Changes to a minibinder against a DUF7143 domain-containing protein

The target is a DUF7143 domain-containing protein from leotiomyceta.

Target sequence: MRFFSALLVAGAALVSAAPIEDRQANPCFIIGNTALPKEVSDVAKTLQSRITCSANAKTLSGVPDLTAGGVSFSSVDFTGKGTPLAFALDKFKTTEPLAQNDLKKFQAELDVYTATEAGIRSVGGNVAAIKVPKFFLSMQVSRIQTAQGNPPKAAGLQVDHLLGKVTKNAPRESKALLDQVTQLAKTLS

Starting minibinder, 63 residues: DSKEDREFMREFRREYREFMREYRKEMREAKKKGKKGKKEKKELEKEKMKFLEAMLQLLVAHF

Predicted starting complex, target first:
């Protein structure tokens, strides 16, 4: 169904048989006018159900402070606290045994990072720095899932792939920090 | 790499469209059953949400 190309439809009384889902309000963290492909927009709405936006507080690029599962982005914000990878290695570390780490907490941290990145992108902001802790969180989630006996099936979600995303997006990080991430990627239990 | 991004988005859209085609087909069949199809419709909605979540994680992991 052609949802947004129906601008010539006369009157508000015309209801499409497939309601124009793209008439729904943007997620509160999408603060800009960047159009998303429908497939991406539909997928992003699953994240919206887990996110609460602050009415008062703003973060990077004017994105509202976001909360998922009791975790606010401002409580885990990397900015001004060393390099992005150094912050992530300290703030989002796992403990032994890997399988007993709180997957829901790591997922909530990933959710607020993902939504904040989407907000920055929606205003054309620079996402190079935030991508580093985001990919690191993705790797931590995958490591915990794997240790719990539920390794992701998709190759793009496996720990070795996500290690590559971290290192590729962190070209300014020290070798010492990149080596630490590499060691974590080998630790799956 | 923009080539990797274009290839990823091509496959992402293909998977999305294939799933949604089957979902719509099965949902239409469940709706034909009236009240007897109510549980089946709820299960299809759960499957859709699980699929969309998996696709979200793939977007997050790629970009």
């Amino acid at each position: 169904m052609r949802f947004f190309s129906a601008l010539l439809v006369a009157g508000a009384a015309l209801v499409s048989a497939a309601p124009i889902e793209d008439r729904q309000a943007n997620p509160c963290f999408i603060i800009g006018n960047t159009a998303l492909p429908k497939e991406v927009s539909d997928v992003a709405k699953t994240l919206q159900s887990r996110i609460t936006c602050s009415a008062n507080a703003k973060t990077l690029s004017g994105v509202p402070d976001l909360t998922a599962g009791g975790v606010s982005f401002s409580s885990v914000d990397f900015t001004g606290k060393g390099t992005p990878l150094a912050f992530a290695l300290d703030k989002f570390k796992t403990t032994e045994p890997l399988a007993q780490n709180d997957l829901k907490k790591f997922q909530a941290e990933l959710d607020v990072y993902t939504a904040t990145e989407a907000g920055i992108r929606s205003v054309g902001g620079n996402v190079a720095a935030i991508k580093v802790p985001k990919f690191f969180l993705s790797m931590q989630v995958s490591r915990i899932q794997t240790a719990q006996g539920n390794p992701p099936k998709a190759a793009g979600l496996q720990v070795d792939h996500l290690l590559g995303k971290v290192t590729k997006n962190a070209p300014r990080e020290s070798k010492a920090l990149l080596d630490q991430v590499t060691q974590l990627a080998k630790t799956l239990s | 790499d923009s080539k990797e991004d274009r290839e990823f988005m091509r496959e992402f859209r293909r998977e999305y469209r294939e799933f949604m085609r089957e979902y719509r087909k099965e949902m239409r069949e469940a709706k034909k059953k009236g009240k007897k199809g109510k549980k089946e419709k709820k299960e299809l909605e759960k499957e859709k949400m699980k699929f969309l979540e998996a696709m979200l994680q793939l977007l997050v992991a790629h970009f």

Every structure and every effect on binding described here is computed, read from how a prediction model scores the modelled interface; nothing is measured, and whether any design really binds is unknown.

Should we prioritize p.Glu53Leu/p.Leu56Ile/p.Phe63Leu when choosing which binders to make?
Result: No, deprioritize it; binding is predicted to fall sharply, and the starting design remains the best design so far. In that design, Glu53 on the binder's second helix forms a salt bridge with the target's Arg50, Leu56 packs against the target's Val43 and Leu47, and the backbone of Phe63, at the chain's end, hydrogen-bonds to Arg121 and Lys131. The changed binder has no dependable modelled pose, so its contacts can't be read. One likely factor is that leucine at 53 has no charge to offer Arg50.

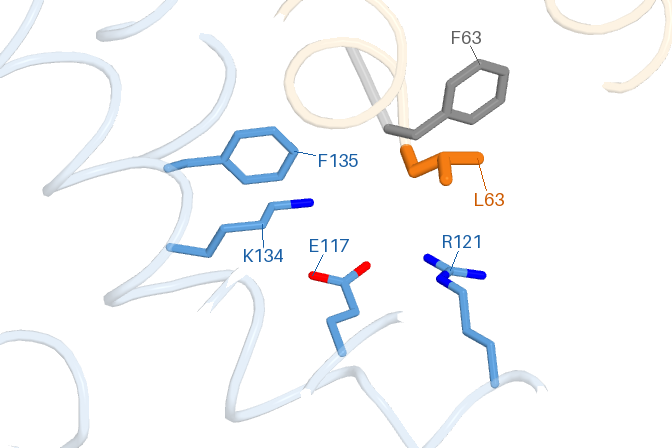
p.Phe63Leu beside the target's Glu117, Arg121, Lys134 and Phe135, with the old side chain in gray, the new one in orange and target residues in blue. Only one of the repeated predictions is pictured each time, with dashes for its possible hydrogen bonds; only those that persist from model to model count as bonds in the text.

Might the p.Phe12Tyr/p.Glu53Asp/p.Leu56Phe variant be expected to bind the target more poorly?
Result: Yes, poorer binding is predicted, and none of the three is kept. Yet each new residue finds contacts. Tyr12, on the first helix, hydrogen-bonds through its side chain to the backbone of the target's Glu39; Asp53 keeps the salt bridge with Arg50; Phe56 reaches Val43, Ala44, Leu47 and Thr114. Elsewhere the binder's Arg17 loses its salt bridge with Glu39, and Met55 loses Val43. Perhaps the bulkier ring at 56 shifts the binder, though the round can't separate the three changes.

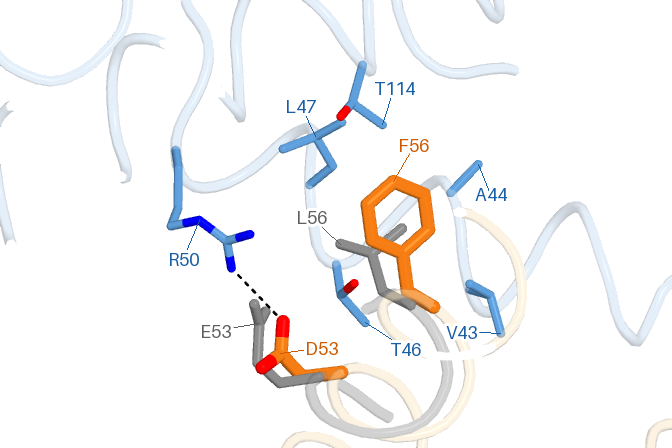
p.Leu56Phe and p.Glu53Asp near the target's Val43, Ala44, Thr46, Leu47, Arg50 and Thr114.

Would p.Leu56Pro/p.Leu59Met be considered an affinity-maturing change?
Result: No, it is predicted to erode affinity, so the best design so far is still the starting one. Pro56 still packs on the target's Val43 and Leu47, while Met59 trades Val43 for Val40. The losses lie nearby: Glu53 no longer pairs with Arg50, and the backbone hydrogen bonds from Val60 to Lys134 and from His62 to Lys165 disappear. Proline fits poorly inside a helix, which may be why the surrounding contacts suffer.

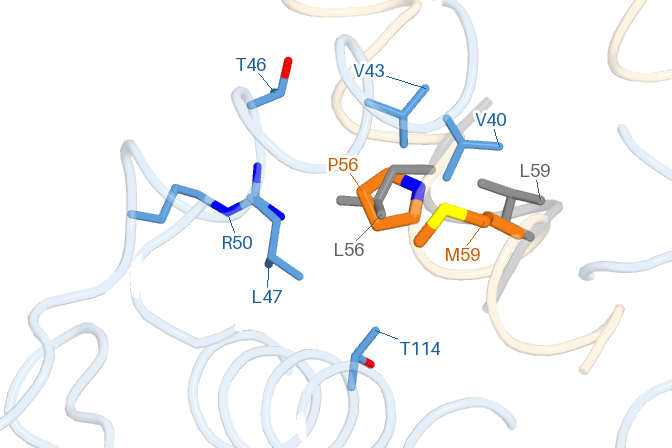
p.Leu56Pro and p.Leu59Met near the target's Val40, Val43, Thr46, Leu47, Arg50 and Thr114.

Statement: p.His62Trp would impair recognition of the target. True?
Result: True, recognition is predicted to be impaired, and histidine stays. This is a single change, near the end of the second helix, so the loss belongs to it. Residue 62 meets the target through its backbone, which hydrogen-bonds to Lys165 both before and after. The pose shifts, but the contacts themselves don't explain the drop; tryptophan's much greater bulk is one possible cause.

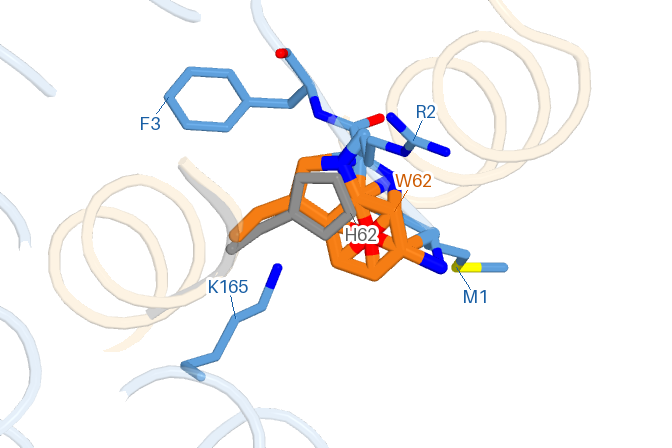
p.His62Trp with the target's Met1, Arg2, Phe3 and Lys165.

What does p.Leu52Tyr/p.Leu56Ala do to binding?
Result: It is predicted to weaken binding greatly, and both leucines are retained. They sit one helical turn apart on the binder's second helix: Leu52 packs on the target's Val43 and Thr46, Leu56 on Val43 and Leu47. With both replaced, the model gives no pose worth trusting. Alanine's small side chain probably covers too little of the nonpolar surface at Val43 and Leu47, but the tyrosine may share the blame.

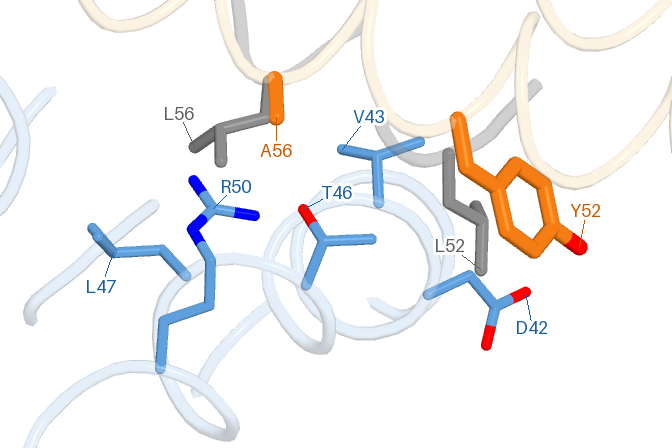
p.Leu52Tyr and p.Leu56Ala near the target's Asp42, Val43, Thr46, Leu47 and Arg50.

What's the verdict on p.Glu22Tyr/p.Phe63Gln?
Result: Favourable: binding is predicted to improve, and both changes are carried forward in a new best design so far. Residue 22, on the first helix, has no steady contact with the target either way. Gln63 keeps the backbone hydrogen bond to Lys131 but not the one to Arg121. The pose shifts: Tyr16 gains packing on the target's Lys38, while Arg17's salt bridge with Glu39, Leu52's contact with Thr46 and Met55's with Val43 are lost. A neutral, polar glutamine may suit these charged surroundings better than a phenyl ring, though the two changes weren't tested apart.

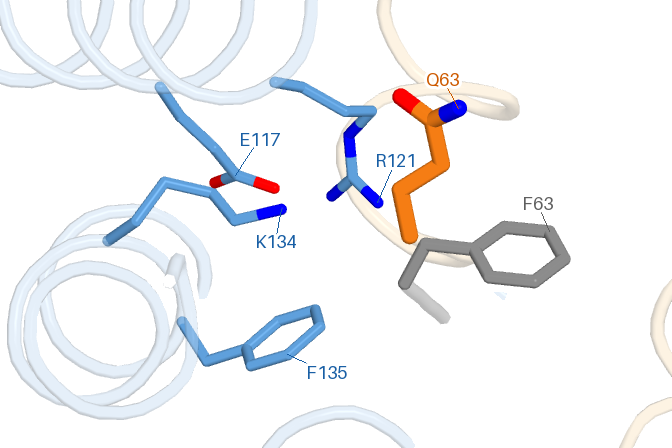
p.Phe63Gln with the target's Glu117, Arg121, Lys134 and Phe135.

Should we prioritize p.Leu56Tyr/p.Gln57Tyr?
Result: No, deprioritize it; binding is predicted to fall, and the pair is dropped. Contacts multiply all the same. Tyr56 packs on the target's Val43, Ala44, Leu47 and Thr114 and hydrogen-bonds to Thr114. Gln57 had packed on Leu157; Tyr57 instead packs on Gln107 and Leu110 and hydrogen-bonds to Arg50, Gln107 and Asp111. Meanwhile Tyr16 loses Lys38, and Leu58 swaps Leu157 for Gly156. Two large rings side by side may force a less favourable overall fit.

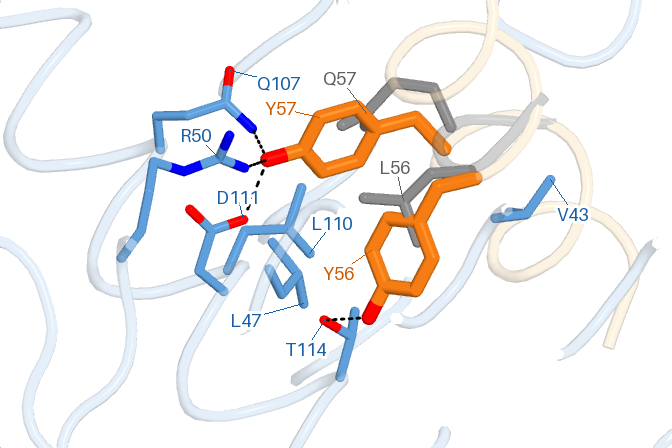
p.Leu56Tyr and p.Gln57Tyr among the target's Val43, Leu47, Arg50, Gln107, Leu110, Asp111 and Thr114.

Might the p.Tyr16Lys variant be expected to bind the target more poorly?
Result: Yes, much poorer binding is predicted, and Tyr16 stays. Nothing else changes, so the loss belongs to this position. On the binder's first helix, Tyr16 packs on the target's Lys38, Glu39 and Asp42 and hydrogen-bonds to Asp42. With lysine there, no reliable pose emerges. Lysine could attract the two acids, but it lacks the aromatic ring and brings a positive charge towards Lys38, which may be what costs it.

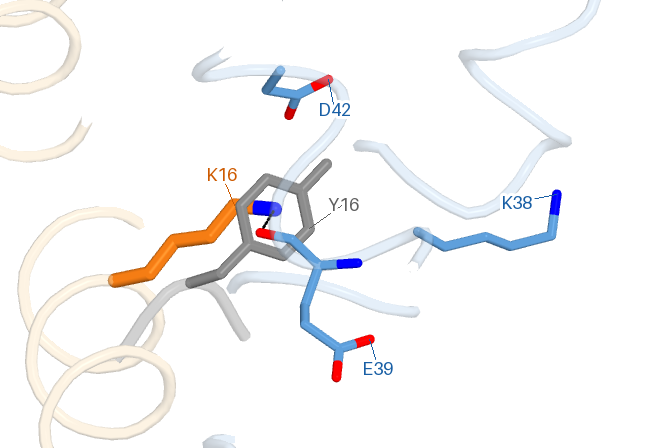
p.Tyr16Lys facing the target's Lys38, Glu39 and Asp42.

Would p.Phe12Tyr/p.Tyr22Glu/p.Ala54Leu be considered an affinity-maturing change?
Result: Yes, it is predicted to mature affinity, and all three changes are carried forward. Tyr12 keeps Phe12's packing on the target's Glu39 and adds a side-chain hydrogen bond to that residue's backbone. Glu22 restores the starting residue, still without steady contact. Leu54, on the second helix, just grazes Leu157, where alanine had no steady contact. The added hydroxyl at 12 is a plausible contributor, but the same tyrosine also appeared in a weaker trio, so it can't be given the credit alone.

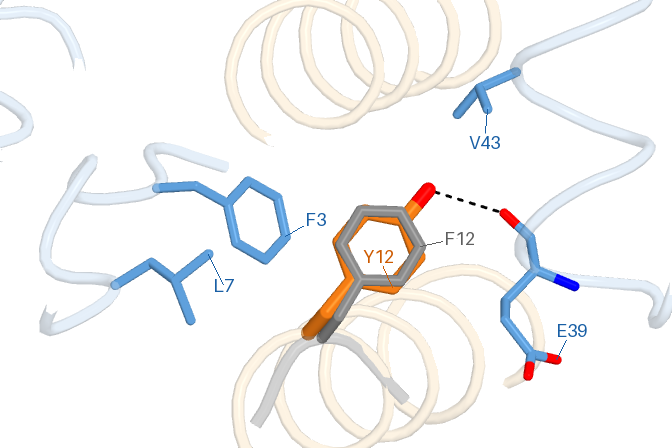
p.Phe12Tyr beside the target's Phe3, Leu7, Glu39 and Val43.

Statement: p.Val60Ala would impair recognition of the target. True?
Result: Not true; recognition is predicted to improve, and Ala60 joins the best design so far. As the only change, it earns the gain. Val60, late in the second helix, packs on the target's Thr114 and Lys134 and hydrogen-bonds through its backbone to Lys134. Alanine keeps the Thr114 contact and the hydrogen bond, giving up only the packing on Lys134, while Leu58 gains contact with Gly156. A smaller side chain probably lets the helix settle better here.

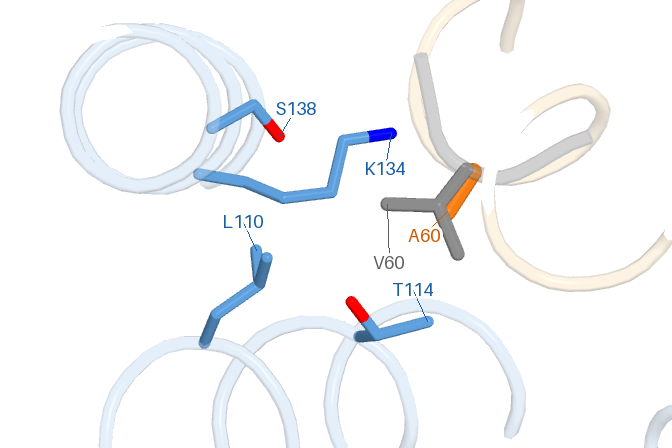
p.Val60Ala near the target's Leu110, Thr114, Lys134 and Ser138.

What does p.Tyr16Thr/p.Leu54Lys/p.His62Val do to binding?
Result: It is predicted to weaken binding greatly, and the best design so far is unchanged. Before, Tyr16 holds Lys38, Glu39 and Asp42, Leu54 lightly touches the target's Ala154 and Leu157, and the backbone of His62 bonds to Lys165. Afterwards the modelled pose is too uncertain to read. Threonine keeps a hydroxyl but loses the ring, which may matter most, although three changes are tangled together.

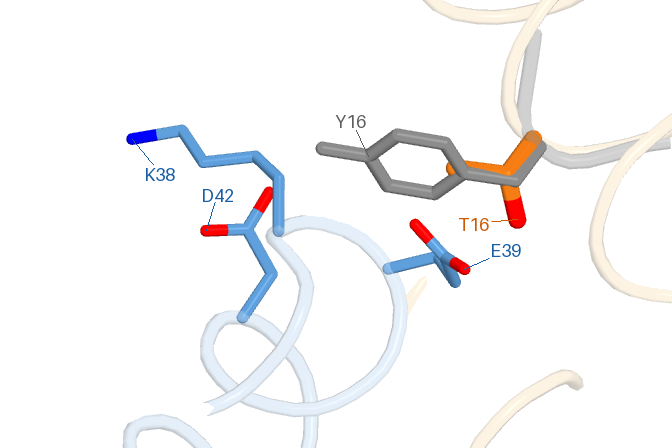
p.Tyr16Thr, laid onto the earlier design's pose, with the target's Lys38, Glu39 and Asp42.

What's the verdict on p.Tyr16Phe/p.Leu52Lys?
Result: Unfavourable, with much weaker binding predicted; neither change is kept. Tyr16 makes the contacts already described, and Leu52 now packs on the target's Asp42. Again no trustworthy pose results. Phenylalanine keeps the ring but cannot make the hydrogen bond to Asp42, a likely cost. Lysine at 52 may add its own, and this round can't divide the loss.

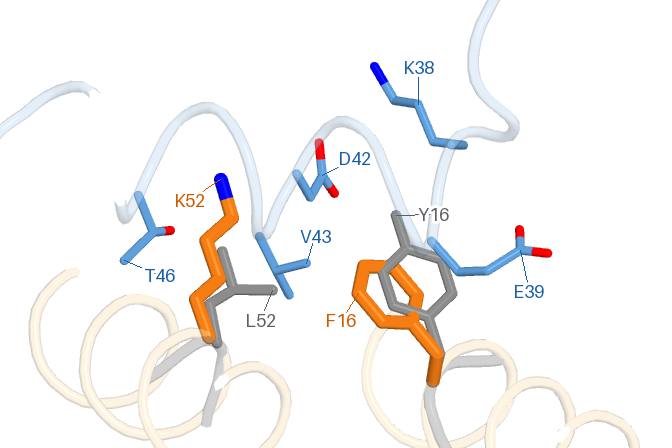
p.Tyr16Phe and p.Leu52Lys, laid onto the earlier design's pose, near the target's Lys38, Glu39, Asp42, Val43 and Thr46.

Should we prioritize p.Leu52Phe/p.Leu54Glu?
Result: No, deprioritize it; binding is predicted to fall, and both leucines remain. Phe52 packs on the target's Val43 as well as Asp42, so that position gains contact. Glu54 still brushes Ala154 but loses its touch on Leu157. A charged side chain is a poor partner for that leucine, which may contribute, alongside a shift in the pose.

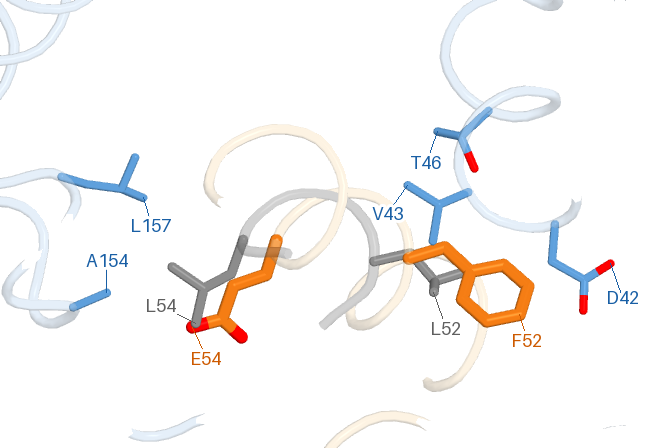
p.Leu52Phe and p.Leu54Glu near the target's Asp42, Val43, Thr46, Ala154 and Leu157.

Might the p.Leu52Val variant be expected to bind the target more poorly?
Result: Yes, poorer binding is predicted, and Leu52 is kept. Here the change stands alone, so the loss is its own. Valine packs on the target's Val43 in place of Asp42, and no other contact changes. Valine is the shorter side chain, and the lost reach to Asp42 probably outweighs the nonpolar contact gained.

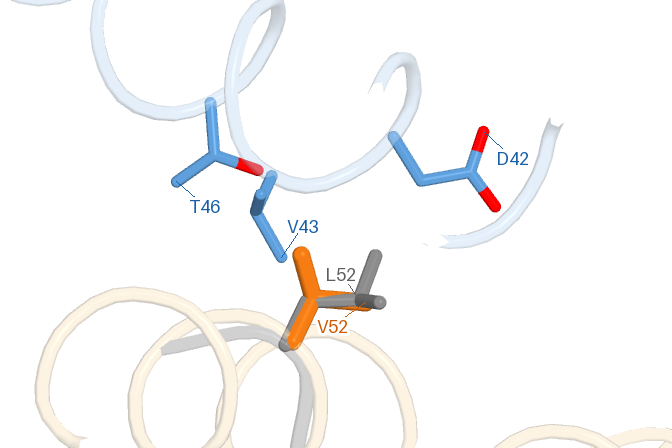
p.Leu52Val, with the old binder laid onto the new pose, near the target's Asp42, Val43 and Thr46.

Would p.Glu53Asp/p.Leu59Glu/p.Gln63Glu be considered an affinity-maturing change?
Result: No, it is predicted to erode affinity severely, and the trio is set aside. Asp53 keeps the salt bridge with the target's Arg50, and Glu59 lightly touches Val43, just as Leu59 did. Glu63 keeps the backbone bond to Lys131 and gains a salt bridge with Arg121, but it also lies close to the target's Glu117. Repulsion between those like charges may offset the new attraction.

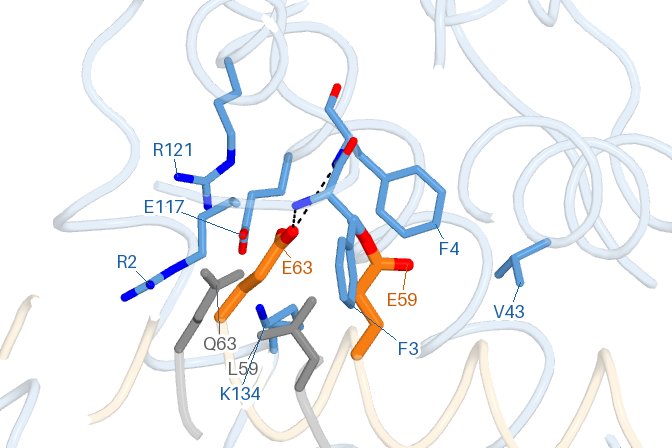
p.Gln63Glu and p.Leu59Glu among the target's Arg2, Phe3, Phe4, Val43, Glu117, Arg121 and Lys134.

Statement: p.Glu53Ala/p.Leu56Ile would impair recognition of the target. True?
Result: True, recognition is predicted to be badly impaired, and both original residues stay. Ala53 only skims the target's Arg50, where Glu53 had a salt bridge. Ile56 keeps Val43 and Leu47 and adds Thr46, and Gln57 gains a hydrogen bond to Gln107. Against that, Leu58 loses Gly156 and Gln63 loses its packing on Arg121. The missing charge at 53 is the likeliest cause, though isoleucine may contribute.

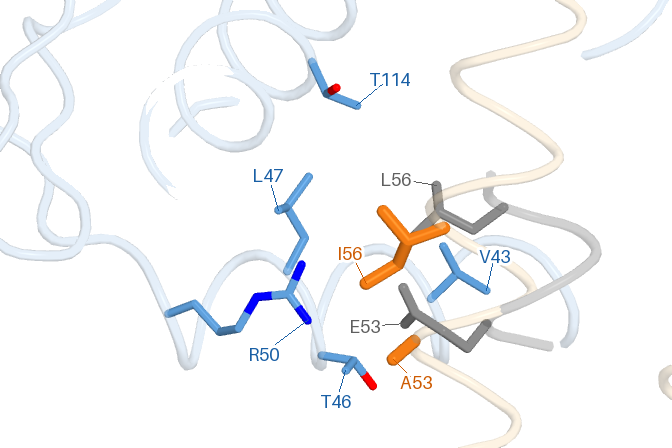
p.Leu56Ile and p.Glu53Ala near the target's Val43, Thr46, Leu47, Arg50 and Thr114.

What does p.Leu54Ile/p.Met55Ile/p.Leu56Ile do to binding?
Result: It is predicted to weaken binding greatly, so none is carried forward. Leu54 and Met55 make only light contacts, with the target's Ala154 and Leu157 and with Val43 respectively; Leu56 is the one packed firmly, on Val43 and Leu47. The new pose is too doubtful to compare. All three side chains stay nonpolar, so a change in polarity isn't the answer, and the cause remains open.

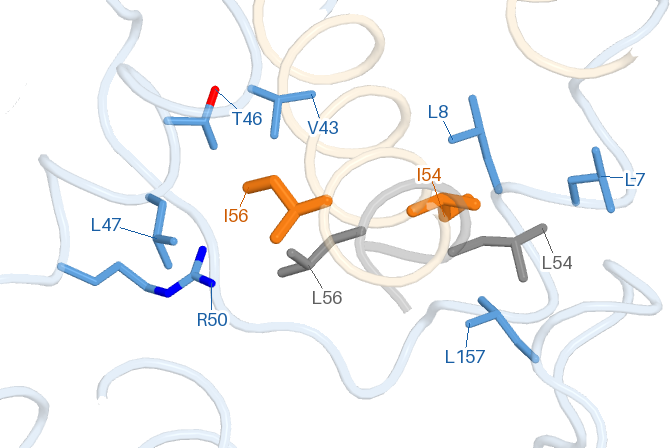
p.Leu56Ile and p.Leu54Ile near the target's Leu7, Leu8, Val43, Thr46, Leu47, Arg50 and Leu157.

What's the verdict on p.Leu52Tyr/p.Gln57Glu/p.Ala60Met?
Result: Unfavourable, with much weaker binding predicted; the best design so far stands. Tyr52 packs on the target's Asp42, Val43 and Thr46, Glu57 still packs on Leu157, and Met60 keeps both the Thr114 contact and the backbone bond to Lys134. Leu54 gains Phe4 and Met55 gains Val43, while Tyr16 loses Lys38. These contacts don't account for so large a drop; methionine's extra size at 60 may be part of it.

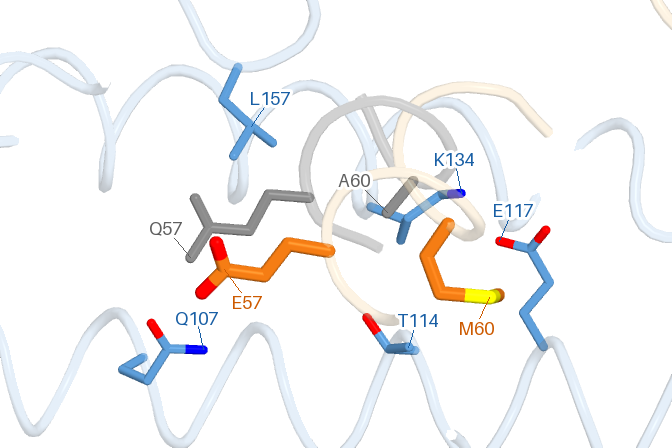
p.Ala60Met and p.Gln57Glu near the target's Gln107, Thr114, Glu117, Lys134 and Leu157.

The overall best is therefore the design completed by p.Val60Ala. It differs from the start by p.Phe12Tyr/p.Ala54Leu/p.Val60Ala/p.Phe63Gln, and its predicted binding is far better.

Final sequence: DSKEDREFMREYRREYREFMREYRKEMREAKKKGKKGKKEKKELEKEKMKFLELMLQLLAAHQ

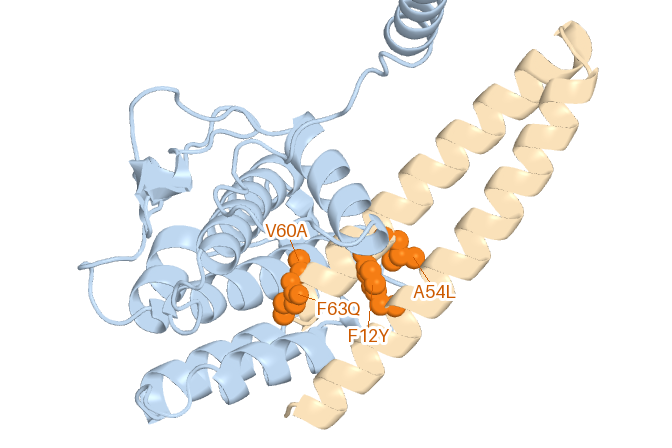
The whole final complex, with the target in pale blue, the binder in pale orange and the side chains that differ from the start as orange spheres.

So what does this target want from a binder? On the first helix, the predictions favor tyrosine at 16, with both ring and hydroxyl, against Lys38, Glu39 and Asp42. Lysine fails there alone; threonine and phenylalanine fail only in company. Tyrosine at 12 is favored more tentatively, for its bond to Glu39's backbone.

On the second helix, they favor leucine at 52, where valine alone is worse, and leucine at 56 against Val43 and Leu47, where every substitute sits in a losing group. Glutamate at 53 suits Arg50; aspartate keeps the salt bridge but appears only in losing groups. Alanine at 60 is the clearest gain, so keep that spot small. Leucine at 54 has weaker support, since it arrived with other changes.

Near the chain's end, keep histidine rather than tryptophan at 62, and prefer neutral, polar glutamine at 63, with some doubt because it was never tested alone. Avoid bulk added merely to collect contacts: several designs gain contacts and are still predicted to bind worse.